Scientist: The target is UPF0235 protein COU98_01365, from the bacterial candidate phyla.

Target sequence: MRIFVTAKPDAKQEKIERIDENHFIVWVKEPPIKGKANQAIIKALADFFNLPKSAIQIISGFTSKQKTVEIKCFKMENK

Starting nanobody, numbered sequentially along the chain: QVQLVESGGGLVQAGDSLRLSCAASGRYSSVAAMGWFRQAPGKERERVASILLHEGPADYADSVKGRFTISRDNAKRTLYLQMNTLKPEDTAVYYCAALTYSNAIYWGQGTQVTVSS

Here is the predicted structure of the unmutated complex.
């Protein structure tokens, strides 16, 4: 399934806020440099949904604050 | 282990509604996500709808968006699929599935839904 993420890097505190059924704002302390913010976003989403990090994949917007994230559950090819 | 038992299938007319239920038992606390899948004769099994049990979104196949609604009652350990405006193309065996935190998948035996014109 796919969700939309508005990333807020360099935050004072980590936070996740759901603003709509499939849209989340994610604050992370890490800077948007060398993928640090992206890895923190993946970890924060995994913790929020109570899933392993391997189930969370950024699929677009790698260098953008507006990201599309795939949550890899119920993949038929992987059963 | 998680055991799943579907109910609520049957024969209906096009335009009718049905509600499917899936009762879960066993290690329900290990379940991270649940979903409904369907398989029509001669076709591959396809995902209809899924939901993350911990504050996650629901997700739907395009062919059922706006007509089907997935929901759950964690106290009763039951997953529901409300199917409105049924079409002959919705004719299939419907399966409940549970995905655990260890990435294991458990399936029900299925319930037949037949939609006549």
């Amino acid at each position: 399934m796919r969700i939309f993420v508005t990333a807020k890097p360099d935050a004072k505190q980590e936070k996740i806020e759901r603003i709509d059924e499939n849209h989340f704002i994610v604050w992370v302390k890490e800077p948007p440099i060398k993928g640090k913010a992206n890895q923190a976003i993946i970890k924060a989403l995994a913790d929020f949904f109570n899933l392993p990090k391997s189930a969370i994949q950024i699929i677009s917007g790698f260098t953008s604050k507006q990201k599309t994230v795939e949550i890899k559950c119920f993949k038929m090819e992987n059963k | 282990q998680v055991q799943l038992v579907e109910s609520g299938g049957g024969l209906v007319q096009a335009g009718d509604s049905l509600r499917l239920s899936c009762a879960a038992s066993g290690r329900y606390s290990s379940v991270a996500a649940m979903g409904w899948f369907r398989q029509a004769p001669g076709k591959e099994r396809e995902r209809v709808a899924s939901i993350l049990l911990h504050e996650g979104p629901a997700d739907y196949a395009d062919s059922v968006k706006g007509r089907f609604t997935i929901s759950r009652d964690n106290a009763k350990r039951t997953l529901y699929l409300q199917m409105n405006t049924l079409k002959p193309e919705d004719t299939a065996v419907y399966y409940c599935a549970a995905l655990t935190y260890s990435n294991a998948i458990y399936w029900g035996q299925g319930t037949q839904v037949t939609v006549s014109s």

Colleague: All structures and binding outcomes here are computed, not measured.

Scientist: Does I105R strengthen or weaken the complex?

Colleague: It weakens the predicted complex sharply. I105, in the binder's CDR3, has no steady hold on the target, yet with arginine there is no reliable binding pose. The contacts don't explain why. The starting design remains the running best.

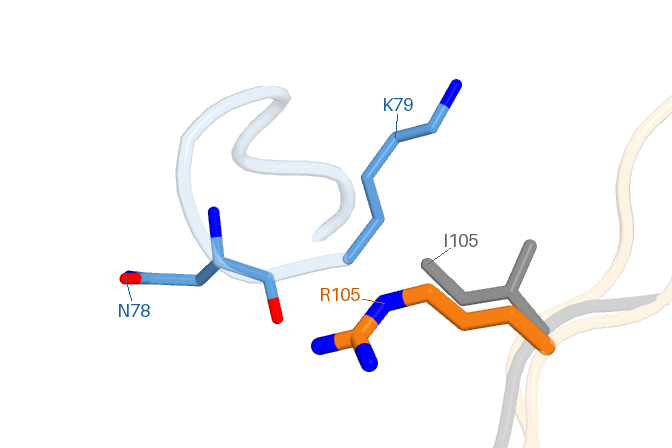
I105R on the earlier design's pose, with the old side chain gray, the new one orange, and target N78 and K79 blue. In every panel, a dashed line is a polar contact in that particular model; the description keeps to bonds found in a majority of the models.

Scientist: Should I prioritize A32V when choosing which binders to make?

Colleague: Yes, predicted binding rises. This CDR1 alanine only grazes target L51, while valine rests against both N50 and L51. Binder Y101 also picks up target L51 and P52, so the extra methyl groups may help both binder loops settle against this stretch. A32V joins the running best.

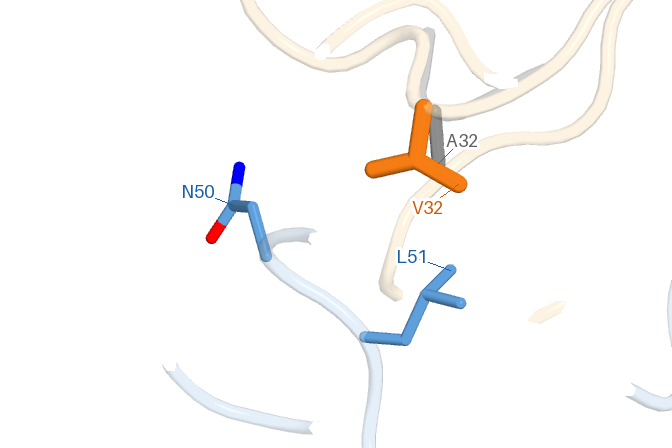
A32V with target N50 and L51.

Scientist: Real talk, is L52H good or bad news for binding?

Colleague: Bad news: predicted binding suffers badly. L52 in CDR2 nestles among target M1, F49, L51 and I71. Histidine's polar ring probably suits that oily patch poorly, and the candidate has no dependable pose.

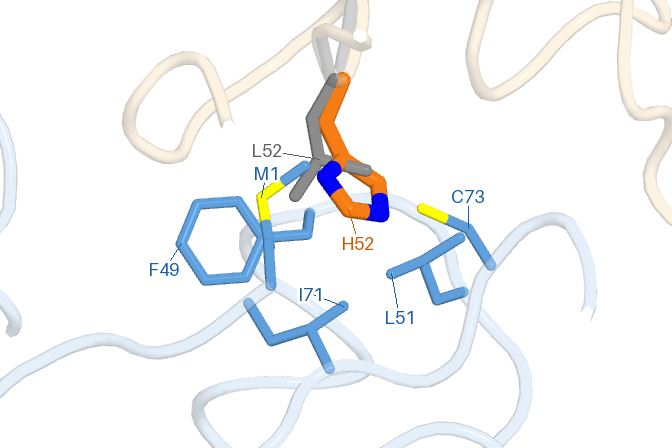
L52H on the earlier pose, with target M1, F49, L51, I71 and C73.

Scientist: Does P57A make the complex stronger or weaker?

Colleague: Much weaker, by prediction. The CDR2 proline lies against target M1, I3 and F49, and with alanine the binder's placement becomes uncertain. The cause could be lost nonpolar surface, a looser loop, or both.

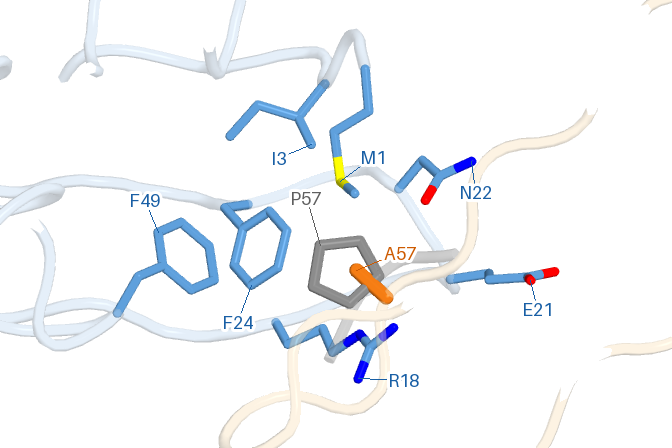
P57A on the earlier pose, with target residues including M1, I3 and F49.

Scientist: Does I51R deserve priority?

Colleague: Not particularly; expected binding is about the same. This CDR2 isoleucine has no lasting target contact, and arginine merely brushes target M1. Binder P57 trades target F49 for E21 with no evident benefit, so I51 stays.

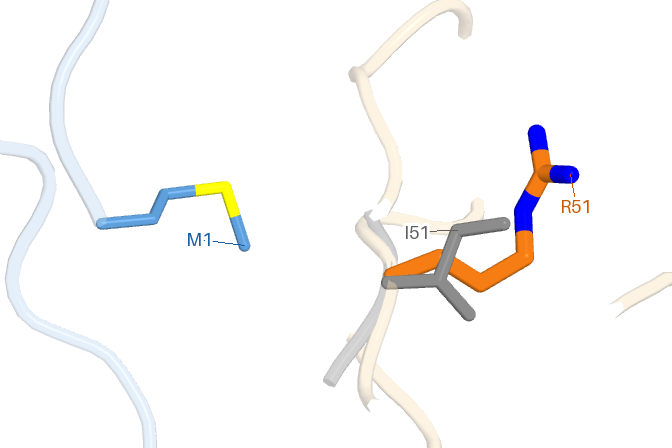
I51R with target M1.

Scientist: What's the news for binding with G56E?

Colleague: Bad: modelled binding falls steeply. G56 in CDR2 just reaches target R18. Glutamate might seem a natural partner for that arginine, but no convincing pose emerges. Perhaps the loop needs glycine's backbone freedom or lacks room for a side chain.

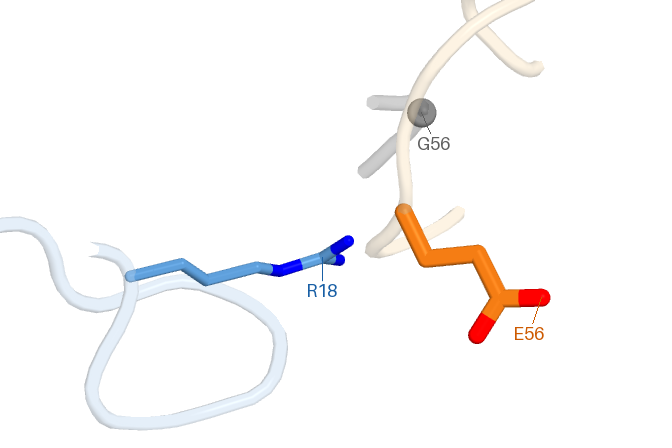
G56E on the earlier pose, with target R18.

Scientist: Does I105Y strengthen or weaken the complex?

Colleague: It is predicted to weaken it greatly. In the running best, binder I105 now leans on target F74, but tyrosine leaves no trustworthy pose. Both tyrosine and arginine are larger and more polar than isoleucine, which suggests a preference for a compact, nonpolar side chain.

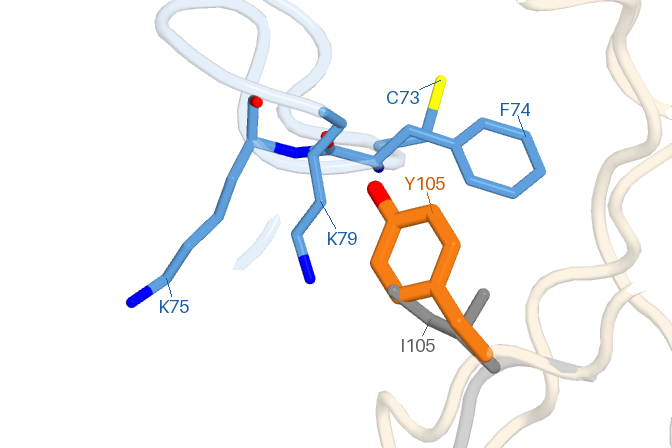
I105Y on the earlier pose, with target C73, F74, K75 and K79.

Scientist: Should S50F move up my list?

Colleague: There's no particular reason; predicted binding hardly moves. The CDR2 serine touches target F74, and phenylalanine reaches M1 and C73 as well. The ring apparently fits, but added contact alone doesn't make a better design. The running best keeps serine.

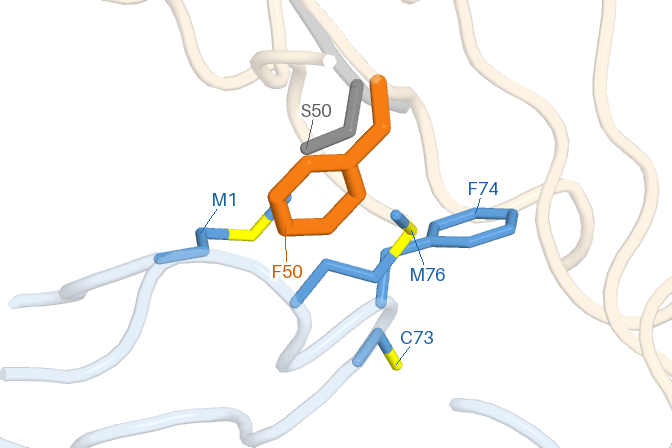
S50F with target M1, C73, F74 and M76.

Scientist: Frankly, is L52F good or bad news?

Colleague: Bad: computed binding drops a long way. Leucine's fit against target M1, F49, L51 and I71 gives way to an uncertain pose. Phenylalanine is hydrophobic too, so its broad, rigid ring is the likelier problem.

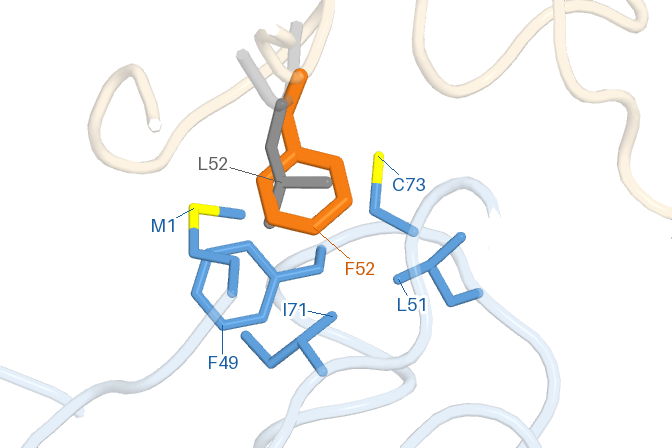
L52F with target M1, F49, L51, I71 and C73.

Scientist: Does Y101R tighten or loosen the complex?

Colleague: Neither, in the predictions. The CDR3 tyrosine lies along target N50, L51 and P52, whereas arginine retains only N50. The ring's other contacts seem dispensable, but with nothing gained, Y101 stays.

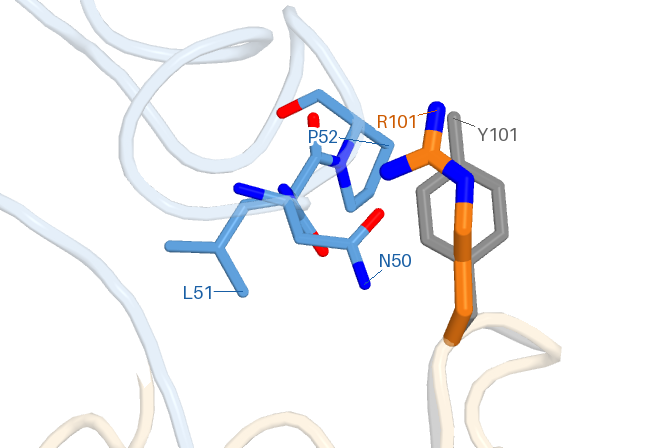
Y101R with target N50, L51 and P52.

Scientist: Should I prioritize A97L?

Colleague: No, deprioritize it; predicted binding plunges. A97, at the base of CDR3, already meets target F74 with just a methyl group. Leucine probably takes up space that the ring needs, and the candidate finds no reliable pose.

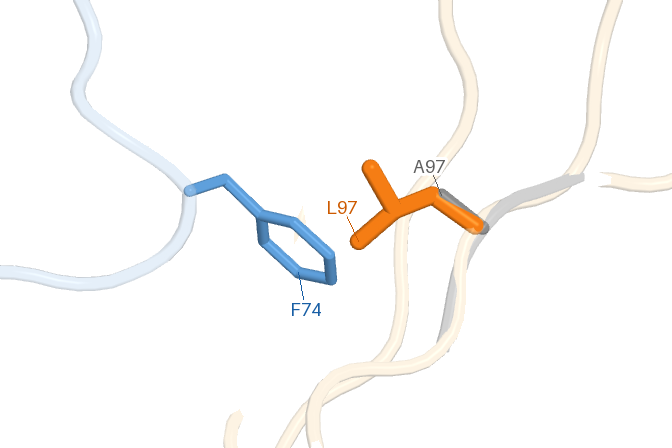
A97L on the earlier pose, with target F74.

Scientist: And what news does L52M bring?

Colleague: Bad news, with a large predicted loss. Methionine gives no dependable pose to replace leucine's packing against target M1, F49, L51 and I71. It is nonpolar and similar in volume, but longer and unbranched, so shape appears to matter here.

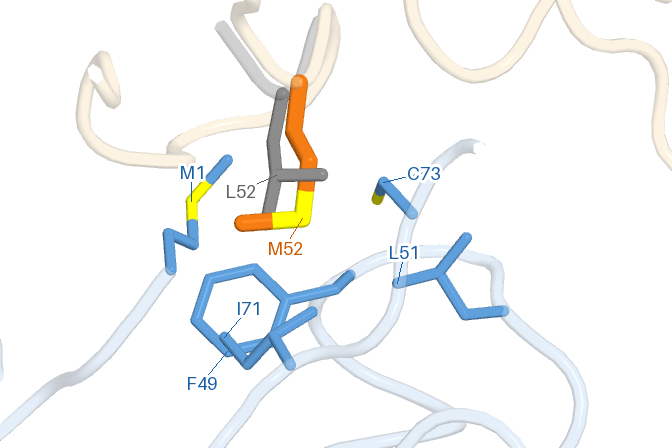
L52M with target M1, F49, L51, I71 and C73.

Scientist: Does E55R strengthen or weaken the complex?

Colleague: It strengthens the modelled complex. Either residue at this CDR2 position makes a backbone hydrogen bond to target R18 and rests on target F48, so the contacts don't explain the gain. Reversing the charge may help at longer range, though that is a guess. The running best becomes A32V+E55R.

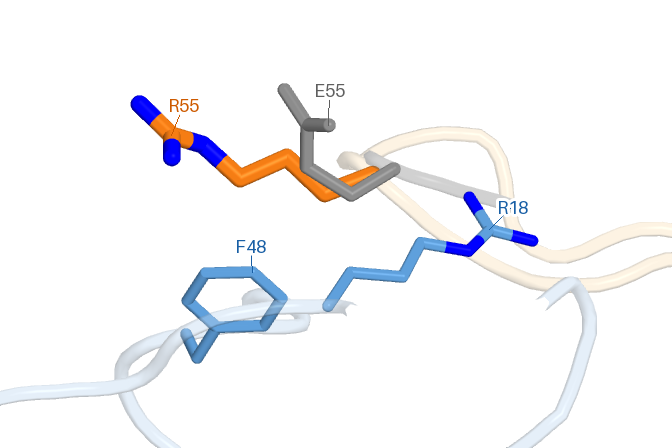
E55R with target R18 and F48.

Scientist: Is L99E one to prioritize?

Colleague: Yes, expected binding improves. Glutamate preserves this CDR3 leucine's contacts with target C73 and F74 and adds a hydrogen bond to the F74 backbone. Plausibly its carbon stem does the packing while its carboxylate satisfies a backbone NH. Binder F37 and W107 also gain contact with target E77 in this candidate. L99E is carried forward.

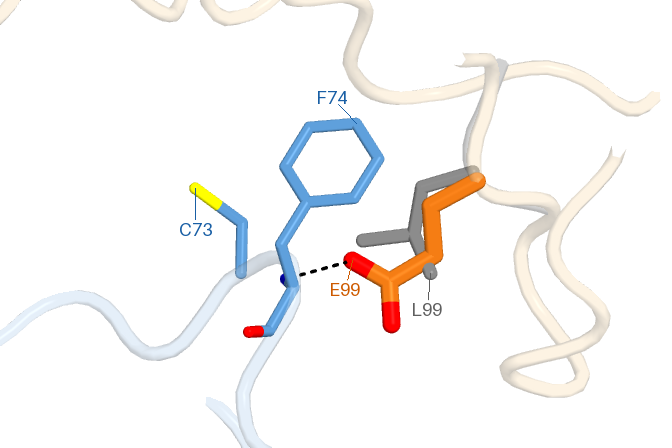
L99E with target C73 and F74.

Scientist: Real talk, is R55K bad news?

Colleague: No, it's neutral news for predicted binding. Lysine keeps the positive charge and the contact with target F48 but loses the backbone hydrogen bond to target R18, suggesting that bond isn't essential. R55 remains in the running best.

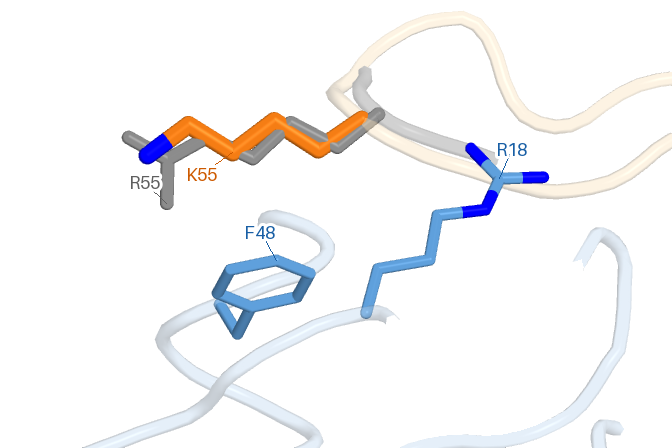
R55K with target R18 and F48.

Scientist: Is the complex stronger or weaker with P57L?

Colleague: Stronger, as computed. In the running best, binder P57 touches target M1, E21 and F49. Leucine keeps M1 and F49 and takes I3 in place of E21. Binder A58 loses its backbone hydrogen bond to target E21, while binder R55 gains contact with target F49 and a hydrogen bond to the target's F48 backbone. Given how poorly alanine fares, nonpolar bulk seems to matter more here than proline's stiffness. P57L is kept.

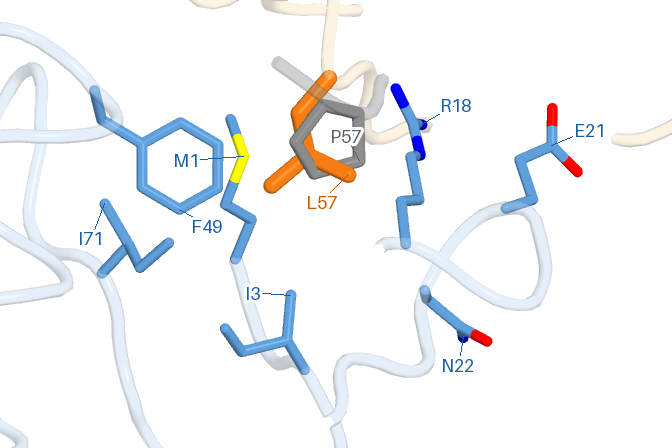
P57L with target residues including M1, I3, E21 and F49.

Scientist: Should I give L52I priority?

Colleague: There's no special reason; predicted binding is essentially unchanged. Both side chains meet target M1, F49, L51, I71 and C73. Unlike histidine, phenylalanine and methionine, isoleucine is branched and aliphatic, which probably lets it stand in for leucine. L52 stays.

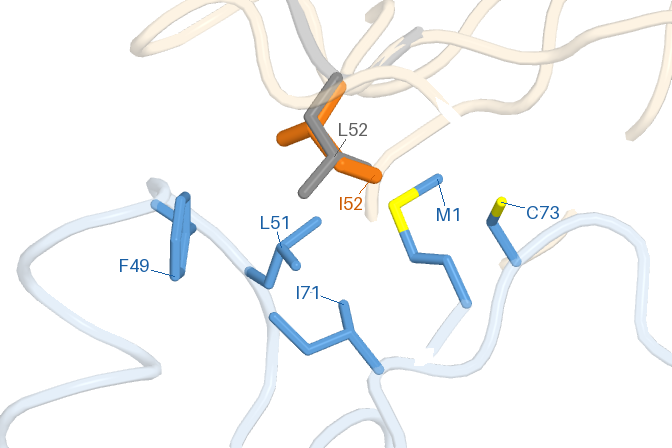
L52I with target M1, F49, L51, I71 and C73.

Scientist: Which design is best overall?

Colleague: A32V+E55R+P57L+L99E. It is predicted to bind far better than the starting nanobody, and its interface is modelled with confidence.

Its sequence is: QVQLVESGGGLVQAGDSLRLSCAASGRYSSVVAMGWFRQAPGKERERVASILLHRGLADYADSVKGRFTISRDNAKRTLYLQMNTLKPEDTAVYYCAAETYSNAIYWGQGTQVTVSS

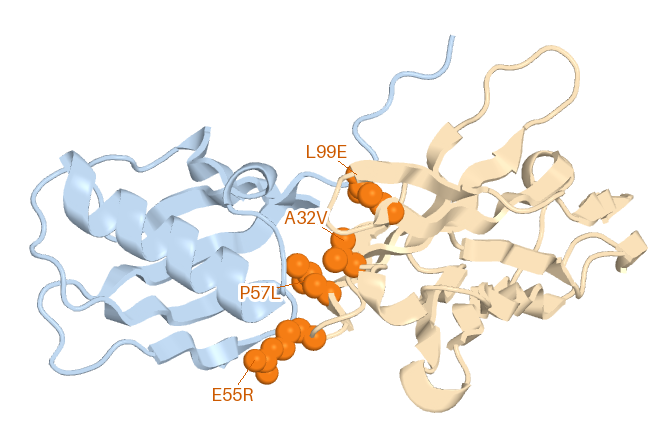
The final complex, with the target pale blue, the binder pale orange, and side chains that differ from the start as orange spheres.

Scientist: So what does this target want from a binder?

Colleague: The predictions favor a close fit at two hydrophobic sites. CDR2 covers the patch formed by target M1, I3, F49, L51 and I71, with leucine or isoleucine at binder position 52 and a substantial nonpolar side chain, such as leucine, at 57. Target F74 sits among binder A33, F37, S50, A97, E99 and I105. There the predictions favor keeping 97 small and 105 isoleucine, with glutamate at 99 to bond to the target backbone.

Around those sites, they favor valine at binder position 32, against target L51, and arginine or lysine at binder position 55, against target F48. Binder positions 50, 51 and 101 tolerate the changes tried without benefiting. The predictions argue against aromatic or unbranched replacements at 52, shrinking 57 to alanine, glutamate in place of G56, and extra bulk at 97 or 105.